User: The target is a DUF6879 domain-containing protein from Archaea, and the chain may be only one domain of it. The binder is a nanobody (VHH). Residues are numbered sequentially along each chain.

Target sequence: MLRYFKNFKKYAFRLELLQEYKVDGEKKDFEDFLKTGKIKKEYNDEEYLIIKNAKDRNASMSRVHVFELPLTDYLKFEFKMYKFNELAGEKIFLLDKLDFEKINSNINFDFWLFDDKIVLKMNYDKEGRFLGFEEIRTDLRKFIELKDKLLSISKALKSIS
Starting nanobody: QVQLQESGGGSVQAGGSLKLSCAASGRTFSDLIVGWFRQAPGQDREFVATINPGGSTLYADSVKGRFTISRDNAKNTGYLQMNSLKPEDTAVYYCAALRPSKYPPLELYDYWGQGTQVTVSS

The predicted pose of the binder on its target:
């Protein structure tokens, strides 16, 4: 995983479809958010540095998160956490699931796309815990076209606040 | 840091069985996602199976029903039971381990073994 984030030259794009992810490293911060409504994050972690490194080399990182209404508590937490990703240089976009469904894409799973060269299909169990990834290196045009479409119709997080 | 060592590869006739092992050394194995991948000559590395710390599994369509992934956290070892082997299963099999991302899920550490050869003759 880490080498893909260090090796891309032009862009990395993420599609997120789940309304909740169970990430062990977020558990305490999410619980604190449920109690207080407040977010706490340190900017010196490895993720921040990867996003900043990409920006420093003029590569871009972007993300579309497809959401359902009403928002889950996890998405309320995660959308606030996305402000830290934006400060590091990631471009964050949100898309209502109803608009995503109008695209009628055969791609209905989470993925990372790097440089038009590789897709990582991100697998999750039914509880939203990560289950590993699969590399896809052929027939990538559909992922590239979906990325372009999603970015064209999604709303930038900066424009919503 | 985690180091991975595969074993159990070899040659078998079609219809036979093999069990691969992936021994982990280093800190804890129990919080890692364990995966098996394979690469045949002249082809890209292919996903075979994964198992997460919670025991949920995923299989490639080409092996579903024939292969079973498992783990023994007390022994820091993952396994791939391969039944009803076909010549098309011939490949170098790699064990991999992934640590879940800390916040938010942008990256996971990945660890790879050196690979073990599986050869299935007709």
């Amino acid at each position: 995983m880490l080498r893909y984030f260090k090796n891309f030259k032009k862009y990395a794009f993420r599609l997120e479809l789940l309304q909740e992810y169970k990430v062990d490293g977020e558990k305490k911060d999410f619980e604190d958010f449920l109690k207080t409504g407040k977010i706490k994050k340190e900017y010196n972690d490895e993720e921040y540095l990867i996003i900043k490194n990409a920006k420093d080399r003029n590569a871009s990182m972007s993300r579309v998160h497809v959401f359902e209404l009403p928002l889950t508590d996890y998405l309320k937490f995660e959308f606030k956490m996305y402000k830290f990703n934006e400060l590091a240089g990631e471009k964050i976009f949100l898309l209502d699931k109803l608009d995503f469904e109008k695209i009628n894409s055969n791609i209905n799973f989470d993925f990372w796309l790097f440089d038009d060269k590789i897709v990582l299909k991100m697998n999750y169990d039914k509880e939203g815990r990560f289950l590993g990834f699969e590399e896809i290196r052929t027939d990538l045009r559909k992922f590239i076209e979906l990325k372009d479409k999603l970015l064209s119709i999604s709303k930038a997080l900066k424009s919503i606040s | 840091q985690v180091q991975l060592q595969e074993s159990g590869g070899g040659s078998v006739q079609a219809g036979g069985s093999l069990k691969l092992s992936c021994a982990a050394s280093g800190r804890t194995f129990s919080d890692l996602i364990v995966g098996w991948f394979r690469q045949a000559p002249g082809q890209d590395r292919e996903f075979v199976a994964t198992i997460n710390p919670g025991g949920s599994t995923l299989y490639a369509d080409s092996v579903k029903g024939r292969f079973t992934i498992s783990r023994d956290n007390a022994k820091n070892t993952g396994y791939l039971q391969m039944n009803s082997l076909k010549p098309e299963d011939t490949a170098v099999y790699y064990c991999a381990a992934l640590r879940p991302s800390k916040y938010p899920p942008l990256e996971l550490y990945d660890y790879w073994g050196q690979g073990t050869q599986v050869t299935v003759s007709s």

What does the site look like?

Expert: It mixes greasy and charged surface. The nanobody's CDR1 and CDR2 sit over target F130 and L131, with target D125 close by. CDR3 reaches across the target's first residues, M1 to F5, and on to E26, D29, E46, E47 and W112. Every verdict on binding here rests on a model's scoring of a predicted interface, and the structures are computed too; nothing is measured.

User: Y109, late in CDR3, packs on target L2 and E46 and H-bonds to E46. How does the Y109S candidate compare with the baseline in affinity?

Expert: It is predicted to fall short, so the baseline stays. S109 still packs on L2 but loses E46, and the pose shifts. K102 gains a salt bridge with target E78, while L106 lets go of E47 and W112. Serine is probably too small to replace what tyrosine does here.

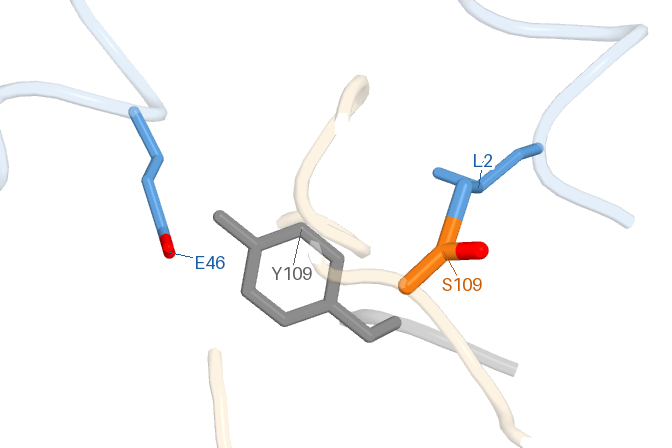
Y109S beside target L2 and E46, with the old side chain in gray, the new one in orange and the target in blue. These views use one predicted model apiece and draw its polar contacts as dashes; the text counts only contacts that most of the models share.

User: Next is Y103F, in mid-CDR3. Y103 packs on target E26 and D29 and H-bonds to D29. Is the swap likely to gain or lose affinity?

Expert: Likely to lose it, by prediction, and the baseline is unchanged. F103 packs on target E47 instead, and the binder's D110 loses its salt bridge with target R3. Phenylalanine has no hydroxyl, so the H-bond to D29 cannot be kept, which may be part of the cost.

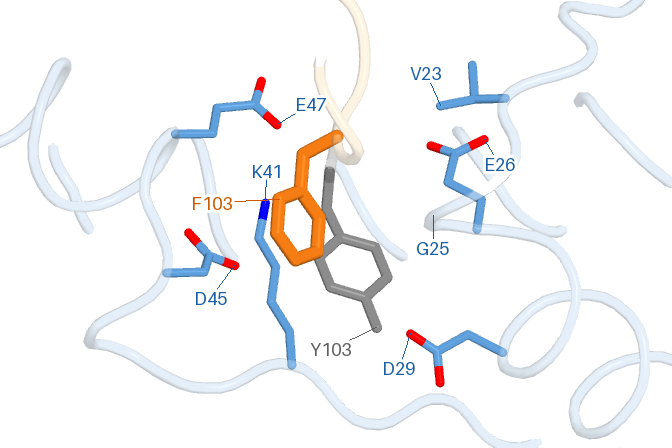
Y103F near target E26, D29 and E47.

User: Thinking about Y103N at the same spot, giving up the same tyrosine contacts. Worth it?

Expert: Not for binding; no real change is predicted, and the swap is not carried forward. N103 only grazes target E26 and Y48, and the contacts of L106 with W112 and D110 with R3 disappear. However, the neighboring K102 forms a salt bridge with D29, which may offset those losses.

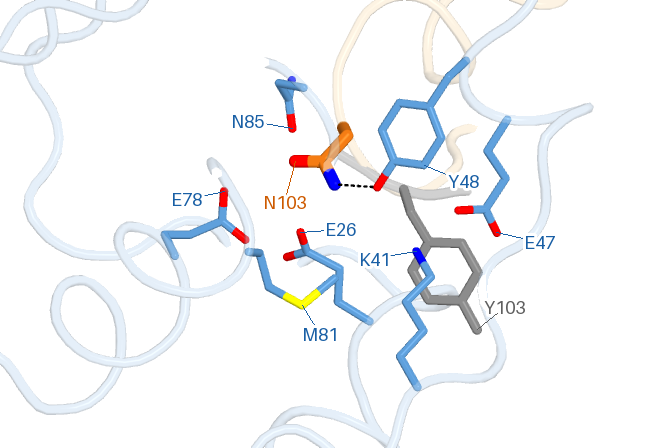
Y103N near target E26, E47 and Y48.

User: E107 in CDR3 lightly touches target M1 and F5. How does the E107D candidate compare with the baseline?

Expert: It is predicted to bind less well than the baseline, which stays. D107 makes light contact with target M1, F130 and F133, and Y103 now packs on E47. Aspartate keeps the charge on a shorter side chain, but these contacts don't explain the drop.

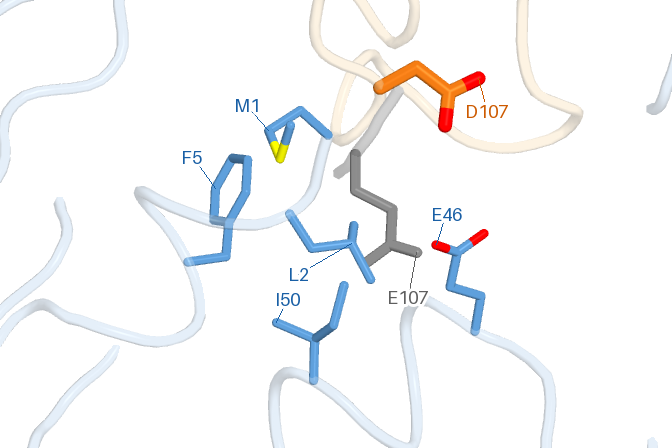
E107D near target M1, L2 and F5.

User: P104 in CDR3 packs on target E47. Would P104T gain or lose affinity?

Expert: A loss is expected, and the swap is dropped. T104 only brushes target V23, E26, E47 and Y74, while Y103 moves its packing from E26 to E47. Trading one firm contact for several faint ones may be the weakness.

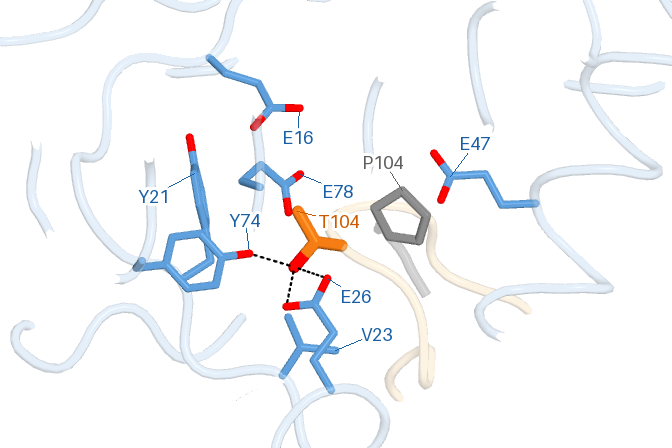
P104T near target V23, E26, E47 and Y74.

User: What about I33V in CDR1? I33 packs on target F130 and L131. Worth it?

Expert: Probably, yes. A gain in binding is predicted, and V33 joins the baseline. It packs on the same two residues, and S56 in CDR2 now packs on L131 as well. Valine is slightly smaller but still greasy, which may suit this spot better.

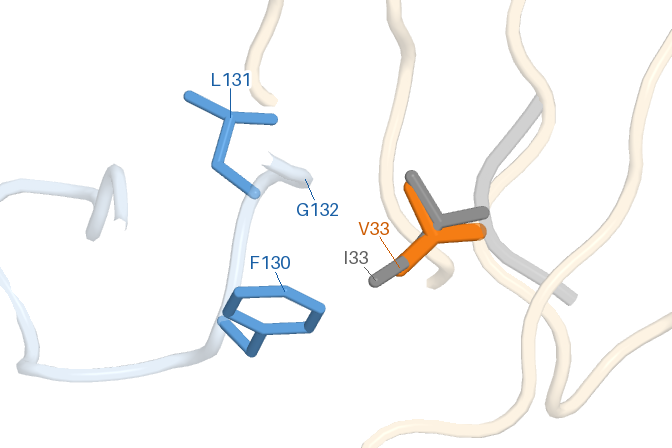
I33V against target F130 and L131.

User: In this baseline, L106 in CDR3 packs on target E47. How does L106D compare?

Expert: It is predicted to trail the baseline, which holds. D106 packs on target K6 and forms a salt bridge with it, and the pose shifts. K102 picks up an H-bond to target Y74, and its backbone H-bonds to R14 and W112. Putting a charge where a greasy side chain sat may cost more than these contacts return.

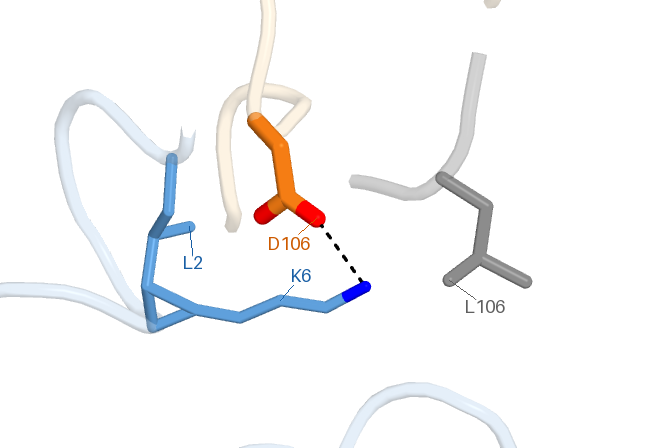
L106D near target L2 and K6, with the old binder laid onto the new pose.

User: Back to CDR1, with V33S. V33 packs on target F130 and L131. Gain or loss?

Expert: Likely a large loss of affinity, by prediction, so V33 stays. The model doesn't settle on a reliable pose, so new contacts can't be read. Serine is small and polar, and probably can't supply the greasy contact that F130 and L131 favor.

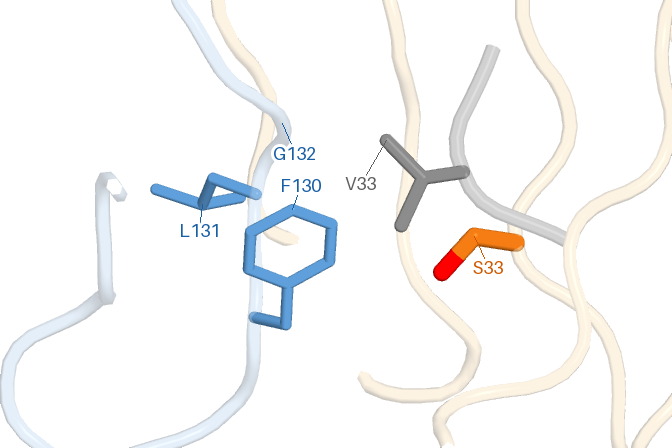
V33S by target F130 and L131.

User: L108, near the end of CDR3, packs on target M1. Is L108Y worth it?

Expert: Probably not; binding is predicted to fall, and the baseline stands. Y108 still packs on M1 and adds an H-bond to target E46, but L58 in CDR2 loses its packing on L131. The bulkier side chain may unsettle its surroundings.

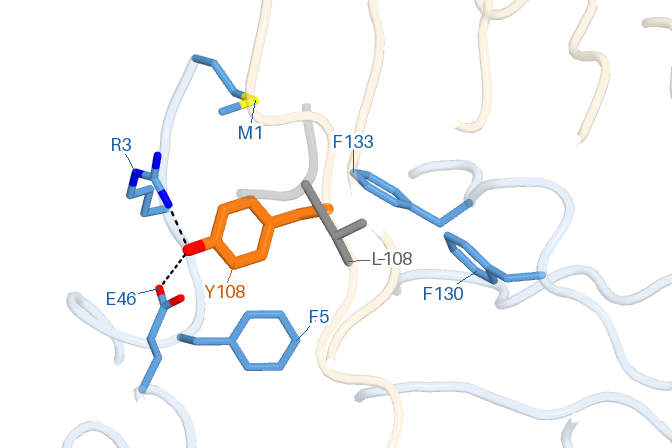
L108Y near target M1 and E46.

User: S101 in CDR3 has no steady contact with the target. How does the S101I candidate compare with the baseline?

Expert: It is expected to bind less well, and is not kept. I101 just grazes target V23. The contacts offer no clear reason, though an added greasy side chain with little to pack against has little to offer.

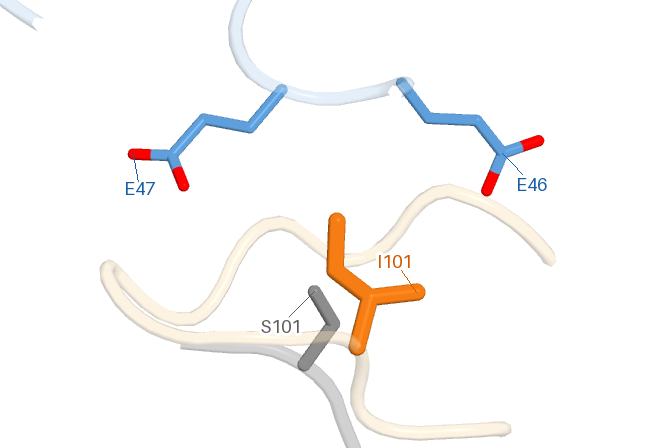
S101I, with target E46 and E47 drawn.

User: P105 in CDR3 packs on target F5. Does P105L look likely to gain or lose affinity?

Expert: To lose it, according to the prediction, so P105 remains. Yet L105 packs on far more: target F5, E47, I50, I51, M61 and W112. Y103 also packs on E47 and L108 on F133. Against that, N52 in CDR2 loses its H-bond to the backbone of F130, which may be part of the price.

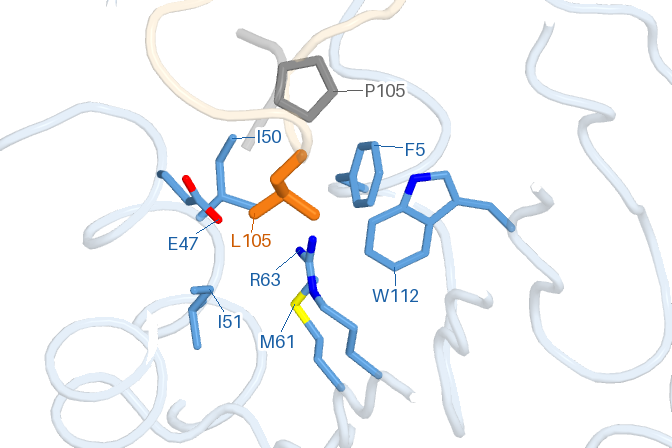
P105L among target F5, I50, I51, M61 and W112, with the old binder laid onto the new pose.

User: Thinking about P104T again, now that V33 is in place. P104 here only skims target Y48. Worth it?

Expert: Probably not; weaker binding is predicted on this baseline too, and P104 stays. T104 lightly touches target E26, E47, R63 and N85. With faint contacts before and after, they don't account for the result.

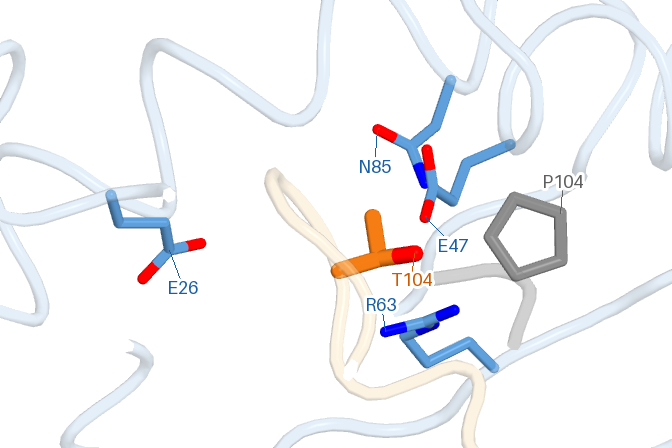
P104T near target E26, E47, R63 and N85, with the old binder laid onto the new pose.

User: And V33N, which replaces the valine packed on target F130 and L131? How does it compare with the baseline?

Expert: It is predicted to fall far short, and is dropped. N33 H-bonds to the backbone of F130, but N52 loses its own H-bond there, L58 its packing on L131 and L98 its packing on F130. A polar side chain seems a poor match for this greasy patch.

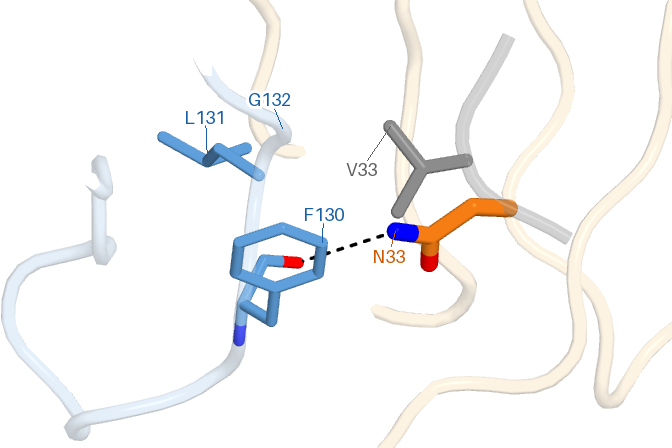
V33N by target F130 and L131.

User: Y109 has no steady target contact in the current baseline. Would Y109E gain or lose affinity?

Expert: Likely to gain, by prediction, and E109 enters the baseline beside V33. E109 has no steady contact either, so the contacts leave the improvement unexplained.

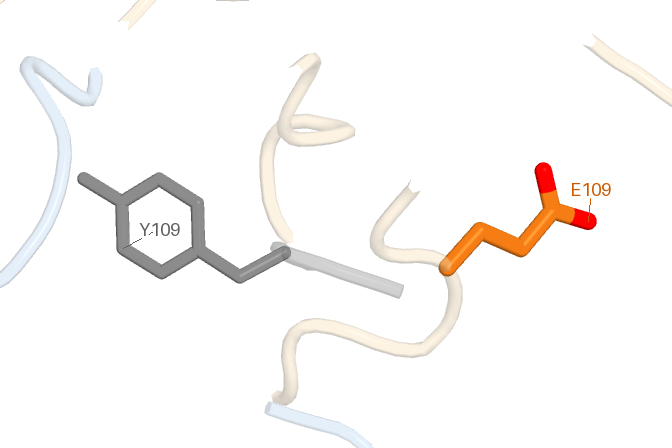
Y109E, with the old binder laid onto the new pose and no target residue close enough to be drawn.

User: N52 in CDR2 H-bonds to target D125 and to the backbone of F130, and packs on L131. Is N52D worth it?

Expert: Probably not; binding is predicted to fall sharply, and N52 stays. No dependable pose emerges, so D52's contacts can't be described. Aspartate would bring a negative charge towards D125, also negative, and repulsion is a plausible cause.

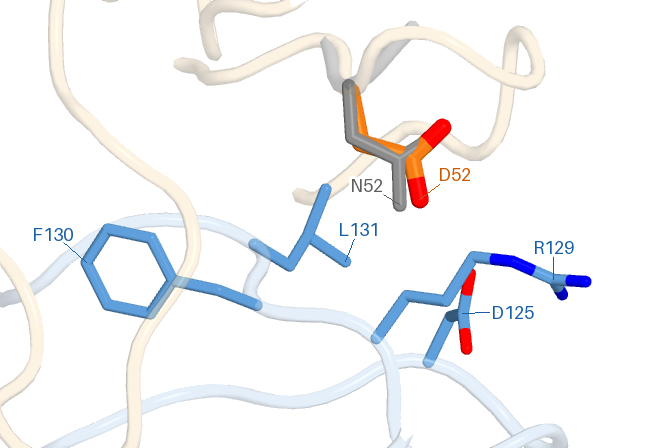
N52D near target D125, F130 and L131, with the variant laid onto the earlier design's pose.

User: Y103 now packs on target E26 and E78. How does Y103D compare with the baseline?

Expert: It is predicted to match it closely, so the swap isn't adopted. D103 forms salt bridges with target R14 and R63, packs on R63 and H-bonds to W112, and P105 packs on F5. But D103 also sits near E16 and E78, which share its charge, so attraction and repulsion may roughly cancel.

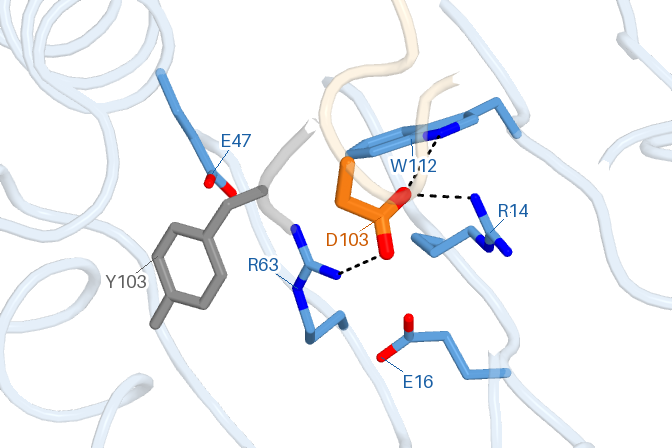
Y103D near target R14, E16, R63 and W112, with the old binder laid onto the new pose.

User: R99, early in CDR3, lightly touches target F130. Is R99H likely to gain or lose affinity?

Expert: A gain is predicted, and H99 joins V33 and E109 in the baseline. H99 itself only skims target M1 and F130. The larger change is at E109, which now H-bonds to the backbone of M1, L2 and R3, while D110 stops packing on M1. Those new H-bonds may be what helps.

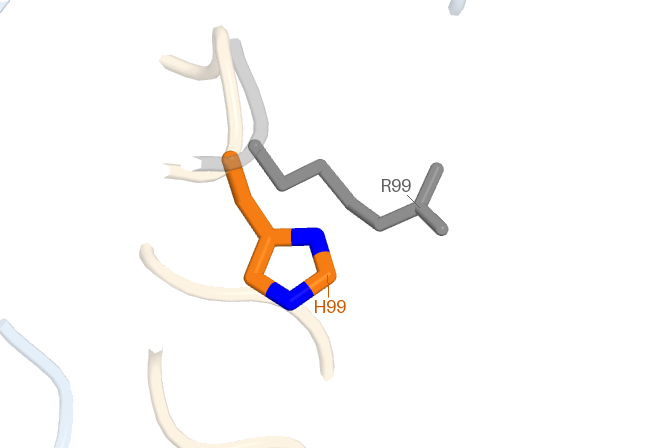
R99H in CDR3, with no target residue close enough to be drawn.

User: L106 packs on target E46 and L49 in this baseline. Thinking about L106I. Worth it?

Expert: Not for binding; no change is expected, and L106 stays. I106 lightly touches target L2 and I50. Isoleucine is as greasy as leucine and similar in size, which may be why little changes.

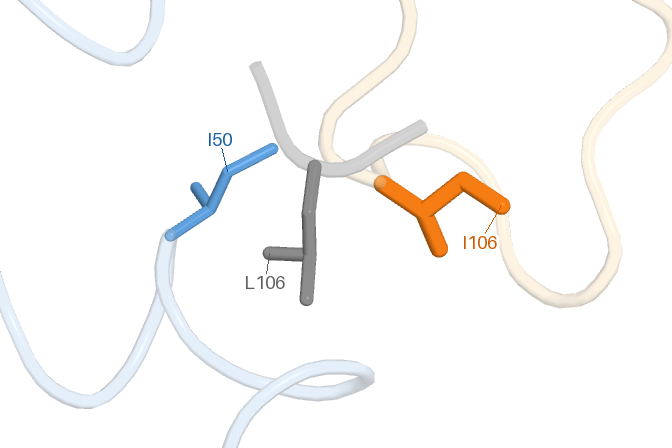
L106I near target I50, with the old binder laid onto the new pose.

User: So which design comes out best?

Expert: The baseline carrying I33V, Y109E and R99H, predicted to bind far better than the start, with a confidently modelled interface.

Final nanobody: QVQLQESGGGSVQAGGSLKLSCAASGRTFSDLVVGWFRQAPGQDREFVATINPGGSTLYADSVKGRFTISRDNAKNTGYLQMNSLKPEDTAVYYCAALHPSKYPPLELEDYWGQGTQVTVSS

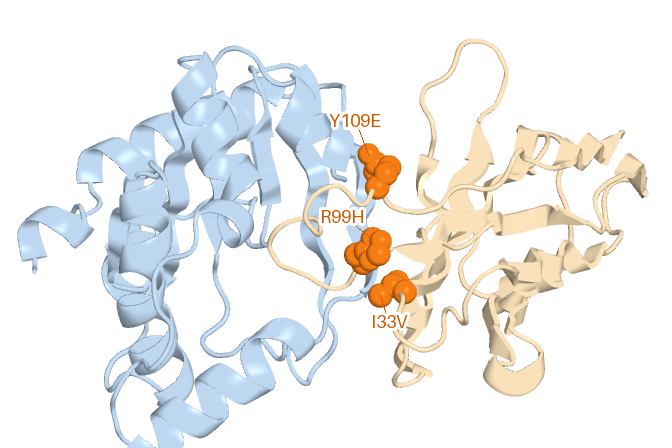
The whole final complex, target in pale blue and binder in pale orange, with the side chains that differ from the start as orange spheres.

User: What does this target want from a binder?

Expert: The predictions favor a small greasy side chain at position 33, against target F130 and L131. Valine does better than isoleucine, while serine and asparagine do far worse. At 52, keep the neutral asparagine, which H-bonds to D125 and the backbone of F130; avoid aspartate.

In CDR3, position 106 wants a greasy side chain: leucine and isoleucine score alike, aspartate worse. Position 109 favors glutamate, which in the final model H-bonds to the backbone of M1, L2 and R3, though its gain came before those contacts appeared. Histidine is favored over arginine at 99, for reasons the contacts only hint at.

Position 103 is more forgiving: asparagine and aspartate hold level with tyrosine, but phenylalanine loses ground. The predictions also favor keeping P104, P105, E107, L108 and S101, since each swap tried there scores worse. P105L is a caution that more greasy contact doesn't guarantee better predicted binding.

Other contacts look useful but were never varied: K102 with target E16 and E78, T50 with L131, and S56 with D125. Keeping them is sensible, but their importance is untested even in the model.